# Nanobody edits at the surface of MlaC

The target is MlaC, a putative phospholipid-binding protein from Alphaproteobacteria.

Target sequence: MKFKSFFLFLILTCSFFLQKNTGYFLVHAINNPGQYIISTTEKAINALTDNSITQNEKEKRFGKLFDENFDVPSISRFVLGKYWKSATTNQKKVFFVTFRNYMVKTYSSRFSEYSGEKLSLVNYENEPNSKLFVVHTALNRPNDPPIKVDWRVGLKKDRYVILDIIIEGISLAVTQRSEFVSVIDHNDGNLDNLIKLLKEKS

Starting nanobody, numbered sequentially along the chain: DVQLVESGGGVVQPGGSLRLSCVASGYNSVPLGAGWYRQAPGKEREKVAHILGLSRITYADSAKGRFTISRDESKNTVYLQMNSLRPEDTAAYYCRAFLLFKARFYWGQGTLVTVSS

Backbone model:
Amino acid sequence: MKFKSFFLFLILTCSFFLQKNTGYFLVHAINNPGQYIISTTEKAINALTDNSITQNEKEKRFGKLFDENFDVPSISRFVLGKYWKSATTNQKKVFFVTFRNYMVKTYSSRFSEYSGEKLSLVNYENEPNSKLFVVHTALNRPNDPPIKVDWRVGLKKDRYVILDIIIEGISLAVTQRSEFVSVIDHNDGNLDNLIKLLKEKS
Amino acid sequence: DVQLVESGGGVVQPGGSLRLSCVASGYNSVPLGAGWYRQAPGKEREKVAHILGLSRITYADSAKGRFTISRDESKNTVYLQMNSLRPEDTAAYYCRAFLLFKARFYWGQGTLVTVSS
Repeated sequence: MKFKSFFLFLILTCSFFLQKNTGYFLVHAINNPGQYIISTTEKAINALTDNSITQNEKEKRFGKLFDENFDVPSISRFVLGKYWKSATTNQKKVFFVTFRNYMVKTYSSRFSEYSGEKLSLVNYENEPNSKLFVVHTALNRPNDPPIKVDWRVGLKKDRYVILDIIIEGISLAVTQRSEFVSVIDHNDGNLDNLIKLLKEKS
Repeated sequence: DVQLVESGGGVVQPGGSLRLSCVASGYNSVPLGAGWYRQAPGKEREKVAHILGLSRITYADSAKGRFTISRDESKNTVYLQMNSLRPEDTAAYYCRAFLLFKARFYWGQGTLVTVSS
């Protein structure tokens, strides 16, 4: 059974055969959040499943895609939960860099297990009276039912940004917050312990 | 360290019931996917029940109508309720979970279920 590759690409997974679609998507205006998600995930798969690159190059490419497409400042604030308000300016700056590097290291290595899963658009909807969208996608797998993947997307000035990924109803951002807050809680509310732990894992 | 811990196995007569529990020690979030597998002596490990996300549940044919998988988010626990047990349900039962923050699968060490008169 191939369940090992099942979850590897839930975050950025799309089909590998984006074979000849290089270079021209910037000419086509990305005018809706559904097309944005599909084109961005296709670009990520193409860049990260290249068999000829080293892991260090995968981290560099993933880092660039992460910084460009995710609202990393807002996500980093969200995942600290109640501890954001009590964090100092310096702790916020150090946490942001540490969190970003941790995410890049943790997730870039998982693309070596990509096995051809394909992301397809179902639809998208605007959250009422906002610049916020939910994009509904399906991750298609050989021999298994599709996995429901929903994307929270914001329109920020002149571009779309990803705020959250929800896999079969489970939010990545909420999961991350629960784990981080638990670490801080179990260390007497000391954010520096979380920062140290994340540096050790990255 | 994260570890999956099963409990609730034991010896029961045919027609009886058992409830298995699986807790992800050292992990404070709902597992993205979780399931129960079993292995009888001399047989390959087989899927019994799986829950993906909050509510997508599948059962092996041998379990349908008798077994129920569920989760309690407040206790971070996945259950397998086994009713109308038969001697052929005798096996070691294993929990398997994908922990999203860890980005990997974990297996439990197993709990033994014996159905005999």

All structures and binding effects here are computed, and however plausible, none has been measured.

## CDR1 and its neighbouring loops

What happens when the nanobody takes Gly33→Pro in CDR1 and Leu52→Val in CDR2? Predicted affinity falls sharply against the starting design, which stays the template for further edits. Gly33 has no steady contact, while Leu52 rests against the target's Ile147 and Glu168. The candidate has no reliable pose, and either a stiffer backbone or a shorter side chain could be responsible.

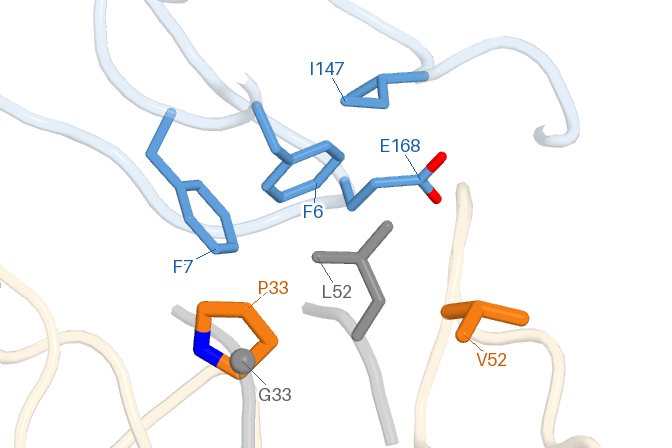
Leu52→Val and Gly33→Pro, laid onto the template's pose near target Phe6, Phe7, Ile147 and Glu168, with old side chains gray, new ones orange and target residues blue. Throughout, dashed lines are the polar contacts of just the one model drawn; the description keeps to bonds found in a majority of the models.

How does Tyr27→Lys in CDR1 fare together with Arg96→Glu in CDR3? The pair is predicted to bind far worse. Tyr27 lies against the target's Glu179, and Arg96 has no lasting partner. With no dependable pose and both charges changed at once, the cause remains open.

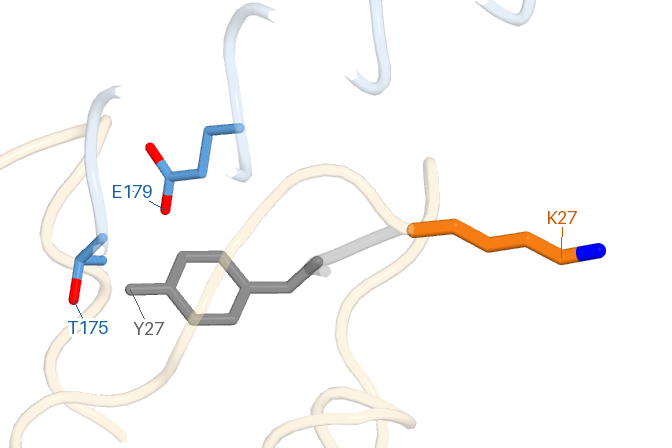
Tyr27→Lys beside target Thr175 and Glu179.

What does Ser29→Asp do in CDR1? It is expected to hurt badly. Ser29 hydrogen-bonds to the target's Glu179 and the backbone of Thr175. No convincing pose emerges with aspartate, plausibly because its negative charge would sit beside that of Glu179.

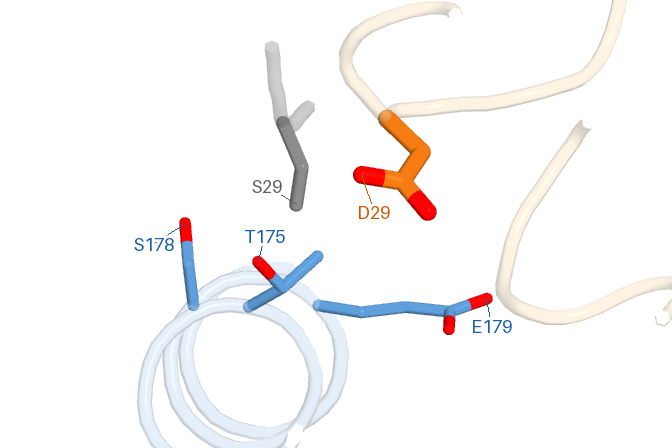
Ser29→Asp near target Thr175, Ser178 and Glu179.

## CDR3, CDR1 and the target's helices

Where does Phe101→Leu in CDR3 rank? It ranks higher in the prediction and becomes the template. Phenylalanine packs against the target's Tyr102, Gln176, Glu179 and Phe180; leucine keeps Gln176 and Glu179 and trades the aromatic partners for Thr175. Some CDR1 contacts disappear as well, so the gain may reflect an easier fit for the smaller side chain against this helix.

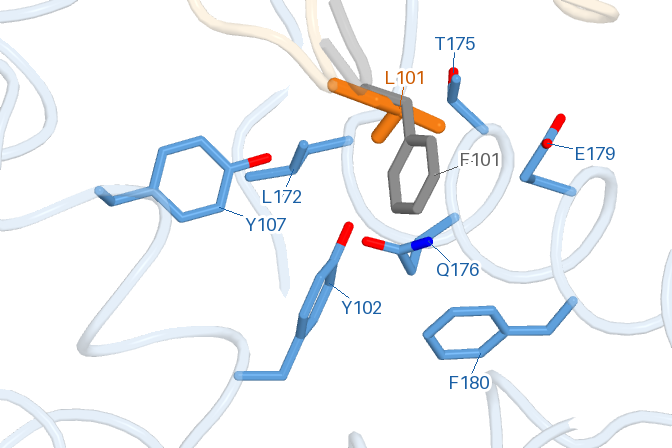
Phe101→Leu among target Tyr102, Thr175, Gln176, Glu179 and Phe180.

What follows from Asn28→Gly in CDR1? The candidate comes out behind in the prediction and is set aside. In this template Asn28 only grazes the target's Glu179, whereas glycine makes a backbone hydrogen bond to it. The contacts do not explain the loss.

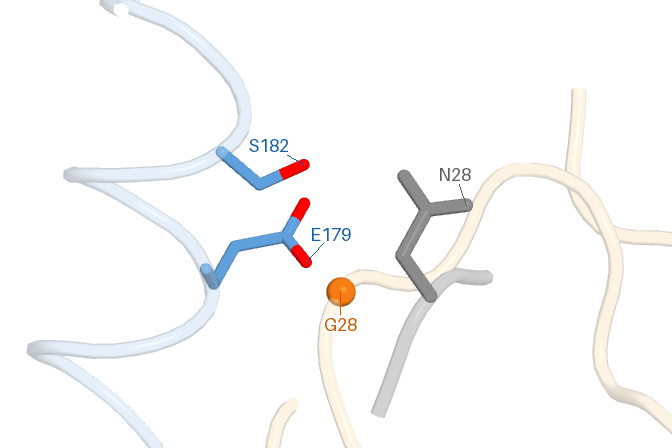
Asn28→Gly near target Glu179 and Ser182.

How does Arg96→Lys compare? Predicted affinity is about level, so the template stands. Arginine has no steady partner; lysine keeps the positive charge and meets the target's Phe3. Neither this nor new contacts from the nanobody's Asn28 to target Glu179 and Ser182 brings a clear benefit.

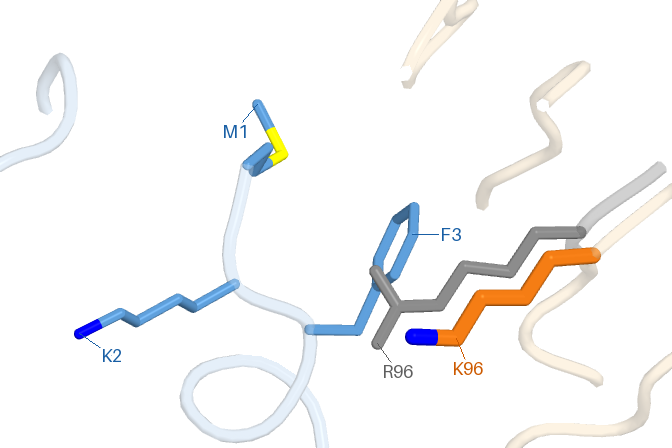
Arg96→Lys near target Met1, Lys2 and Phe3.

What is the effect of Phe105→Gln in CDR3? The predicted ranking hardly moves, and the edit is not kept. Neither side chain holds a contact with the target, which probably explains why a polar residue can replace an aromatic one here.

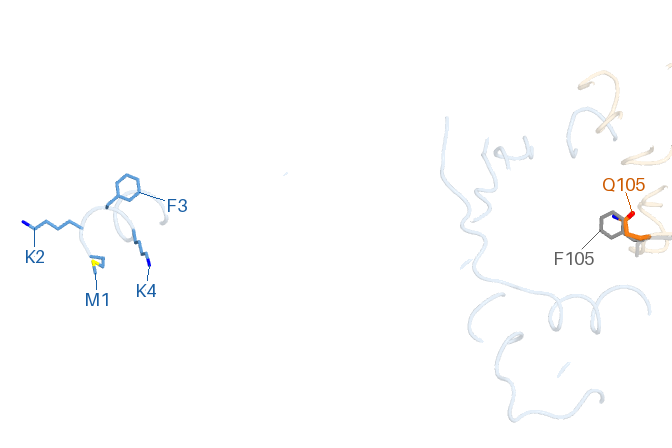
Phe105→Gln near target Met1, Lys2, Phe3 and Lys4.

What about Ala103→Glu, also in CDR3? Predicted affinity falls steeply. Alanine sits against the target's Tyr107 and Arg110, and the candidate finds no reliable pose. Although glutamate could in principle pair with arginine, the spot may be too tight for a long, charged side chain.

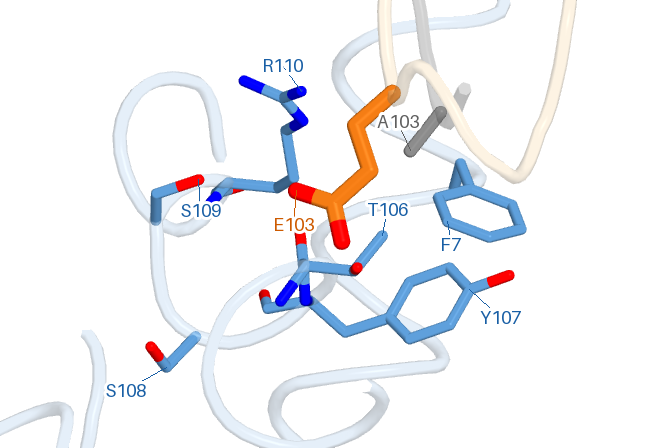
Ala103→Glu, laid onto the template's pose near target Thr106, Tyr107 and Arg110.

## Around the target's Ile170 and Glu168

How do Leu54→His in CDR2 and Leu100→Ile in CDR3 perform together? Predicted affinity rises, and both enter the template. Leu54 makes a backbone hydrogen bond with the target's Glu168; histidine bonds instead to the backbone of Gly169, still packing on Gly169 and Ile170. Ile100 retains leucine's contact with target Leu172 and adds Thr175 and a backbone hydrogen bond to Tyr107. Either edit, or both, could supply the gain.

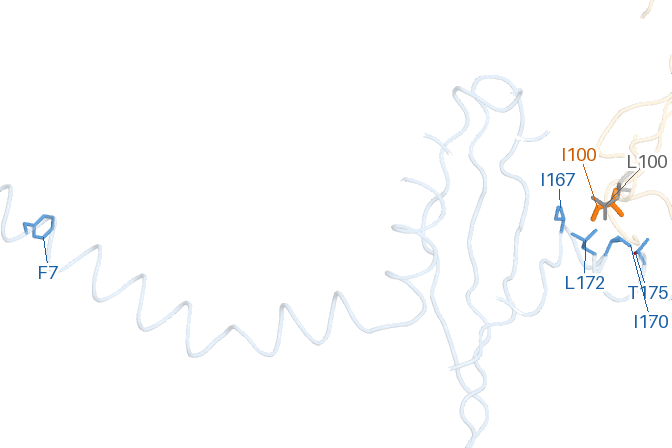
Leu100→Ile near target Ile167, Ile170, Leu172 and Thr175.

What comes of pairing Leu32→Trp in CDR1 with Ile100→Trp? This candidate ranks far lower in the prediction, with no trustworthy pose. Leu32 covers the target's Ile167 and Ile170, and Ile100 lies against Leu172 and Thr175. Tryptophans may overcrowd this hydrophobic patch, though neither is tested alone.

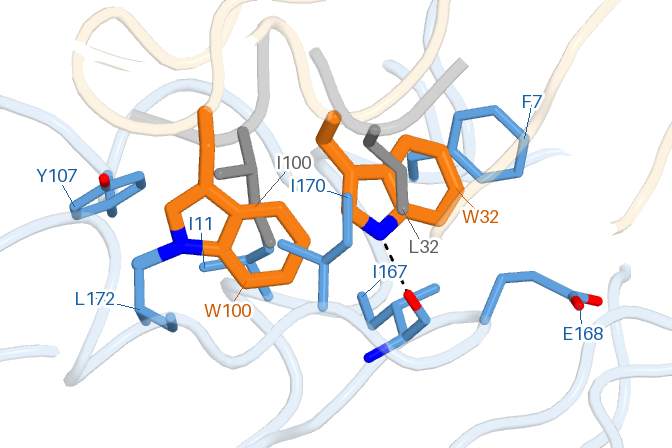
Ile100→Trp and Leu32→Trp around target Tyr107, Ile167, Ile170 and Leu172.

What does Pro31→Ile do in CDR1? It is expected to help, and the template takes it on. Proline has no steady contact and isoleucine merely brushes the target's Ile170, but the pose shifts. The nanobody's Tyr27 now packs against target Val183, Leu197 and Lys201, while His54 and Ile100 give up some contacts. Removing proline's backbone constraint may let the loop settle differently.

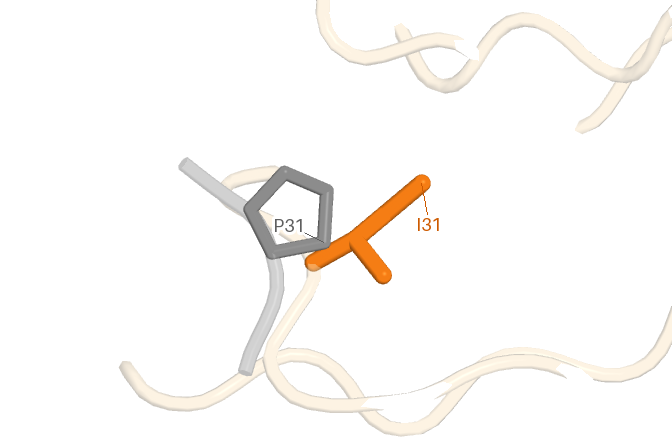
Pro31→Ile, with no target residue close enough to be drawn.

How does Arg56→Tyr in CDR2 turn out? It is predicted to bind much worse. Arginine forms a salt bridge with the target's Glu168 and a hydrogen bond to the backbone of Pro146. Tyrosine bonds to target Arg141 and the Pro145 backbone, and packs on Pro145, Ile147 and Glu168. These contacts apparently cannot make up for the lost charge pairing.

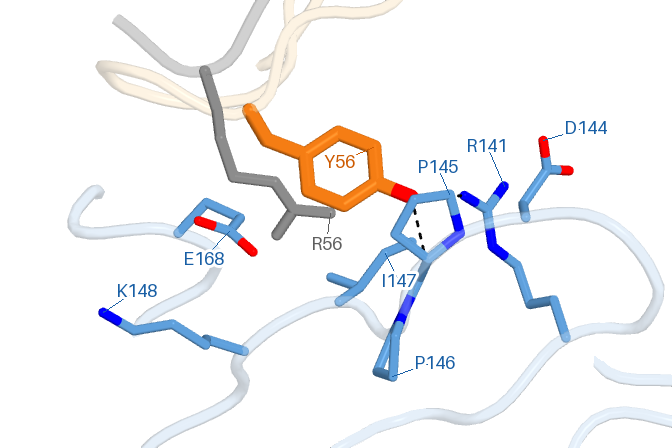
Arg56→Tyr among target Arg141, Pro145, Pro146, Ile147 and Glu168.

## The helical face and the CDR2 edge

Where does Lys102→Glu in CDR3 land? Predicted affinity falls, and lysine stays. Lysine lies near the target's like-charged Lys201; glutamate gains a backbone hydrogen bond to Arg110 but approaches Glu179, exchanging one repulsion for another. The nanobody's Tyr27 also loses target Leu197 and Lys201, which may contribute.

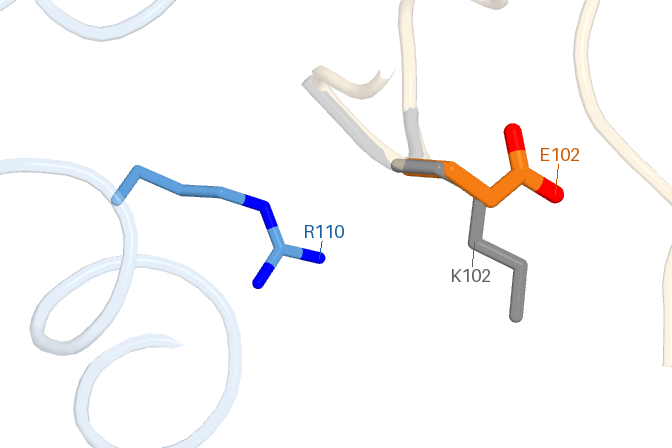
Lys102→Glu near target Arg110.

What happens with Leu101→Phe in the current template? It comes out far behind in the prediction. Both residues make a backbone hydrogen bond to the target's Tyr107 and touch Thr175 and Gln176, but the ring contacts Leu172 in place of Glu179. The neighbouring Ile100 also loses target Ile170. Leucine is thus favored in both backgrounds, probably for its size and shape.

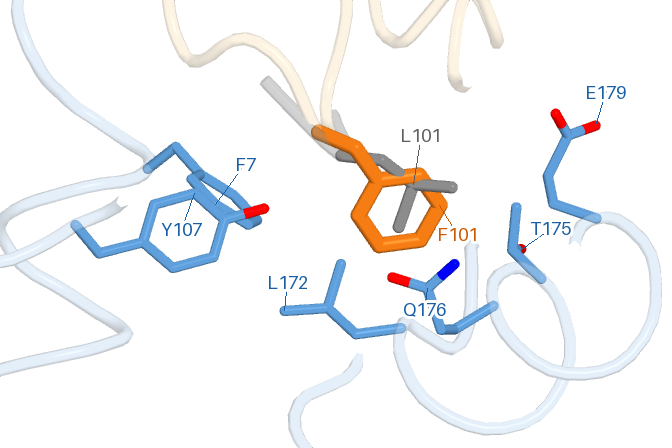
Leu101→Phe among target Tyr107, Leu172, Thr175, Gln176 and Glu179.

How does Asn28→Gly fare alongside Ser29→Ala? Predicted binding is essentially unchanged, and the template is retained. Asn28 now hydrogen-bonds to the target's Tyr102, Gln176 and Glu179, whereas glycine only skims Glu179. Alanine drops serine's faint contact with that glutamate. The bonds seem dispensable in this combination, although glycine alone ranks lower in an earlier template.

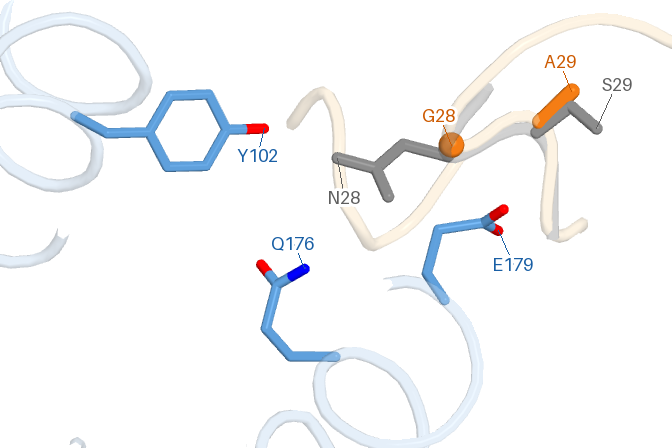
Asn28→Gly and Ser29→Ala near target Tyr102, Gln176 and Glu179.

What results from Ser29→Val with Leu52→Tyr? Predicted affinity drops a long way. Valine, like serine, scarcely reaches the target's Glu179. Leu52 packs on target Glu168, but tyrosine only brushes it and Arg141. The nanobody also loses Arg56's packing on Glu168 and Asn28's backbone bond to Glu179. Both edited sites may be disturbed, so neither can be singled out.

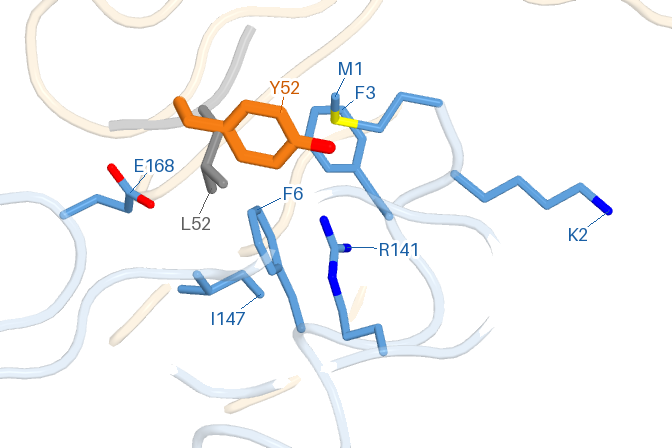
Leu52→Tyr near target Arg141, Ile147 and Glu168.

## The interface as a whole

The best design carries Pro31→Ile, Leu54→His, Leu100→Ile and Phe101→Leu. It is predicted to bind far better than the start, with a confidently modelled interface.

Its sequence: DVQLVESGGGVVQPGGSLRLSCVASGYNSVILGAGWYRQAPGKEREKVAHILGHSRITYADSAKGRFTISRDESKNTVYLQMNSLRPEDTAAYYCRAFLILKARFYWGQGTLVTVSS

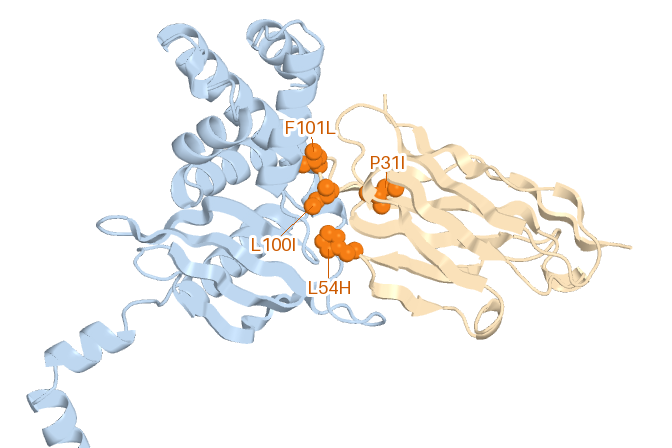
The whole final complex, with the target pale blue, the nanobody pale orange and side chains that differ from the start as orange spheres.

The predictions favor medium-sized aliphatic side chains at the centre: nanobody Leu32 and Ile100 over the target's Ile167, Ile170 and Leu172, and Leu101 against its helical Thr175, Gln176 and Glu179. In CDR2 they favor positively charged Arg56 opposite target Glu168, with Leu52 beside it and His54 bonding to the Gly169 backbone, though histidine's own contribution is not isolated. In CDR1, isoleucine is preferred to proline at 31, in a pose that puts Tyr27 against target Val183, Leu197 and Lys201. Small Ala103 suits the space by target Tyr107 and Arg110.

The predictions argue against acidic residues at nanobody positions 29, 102 and 103, phenylalanine at 101, tyrosine at 56, and paired tryptophans at 32 and 100. Both candidates that replace Leu52 also rank far lower, though each carries another edit. Lysine at 96 and glutamine at 105 are tolerated without a predicted gain.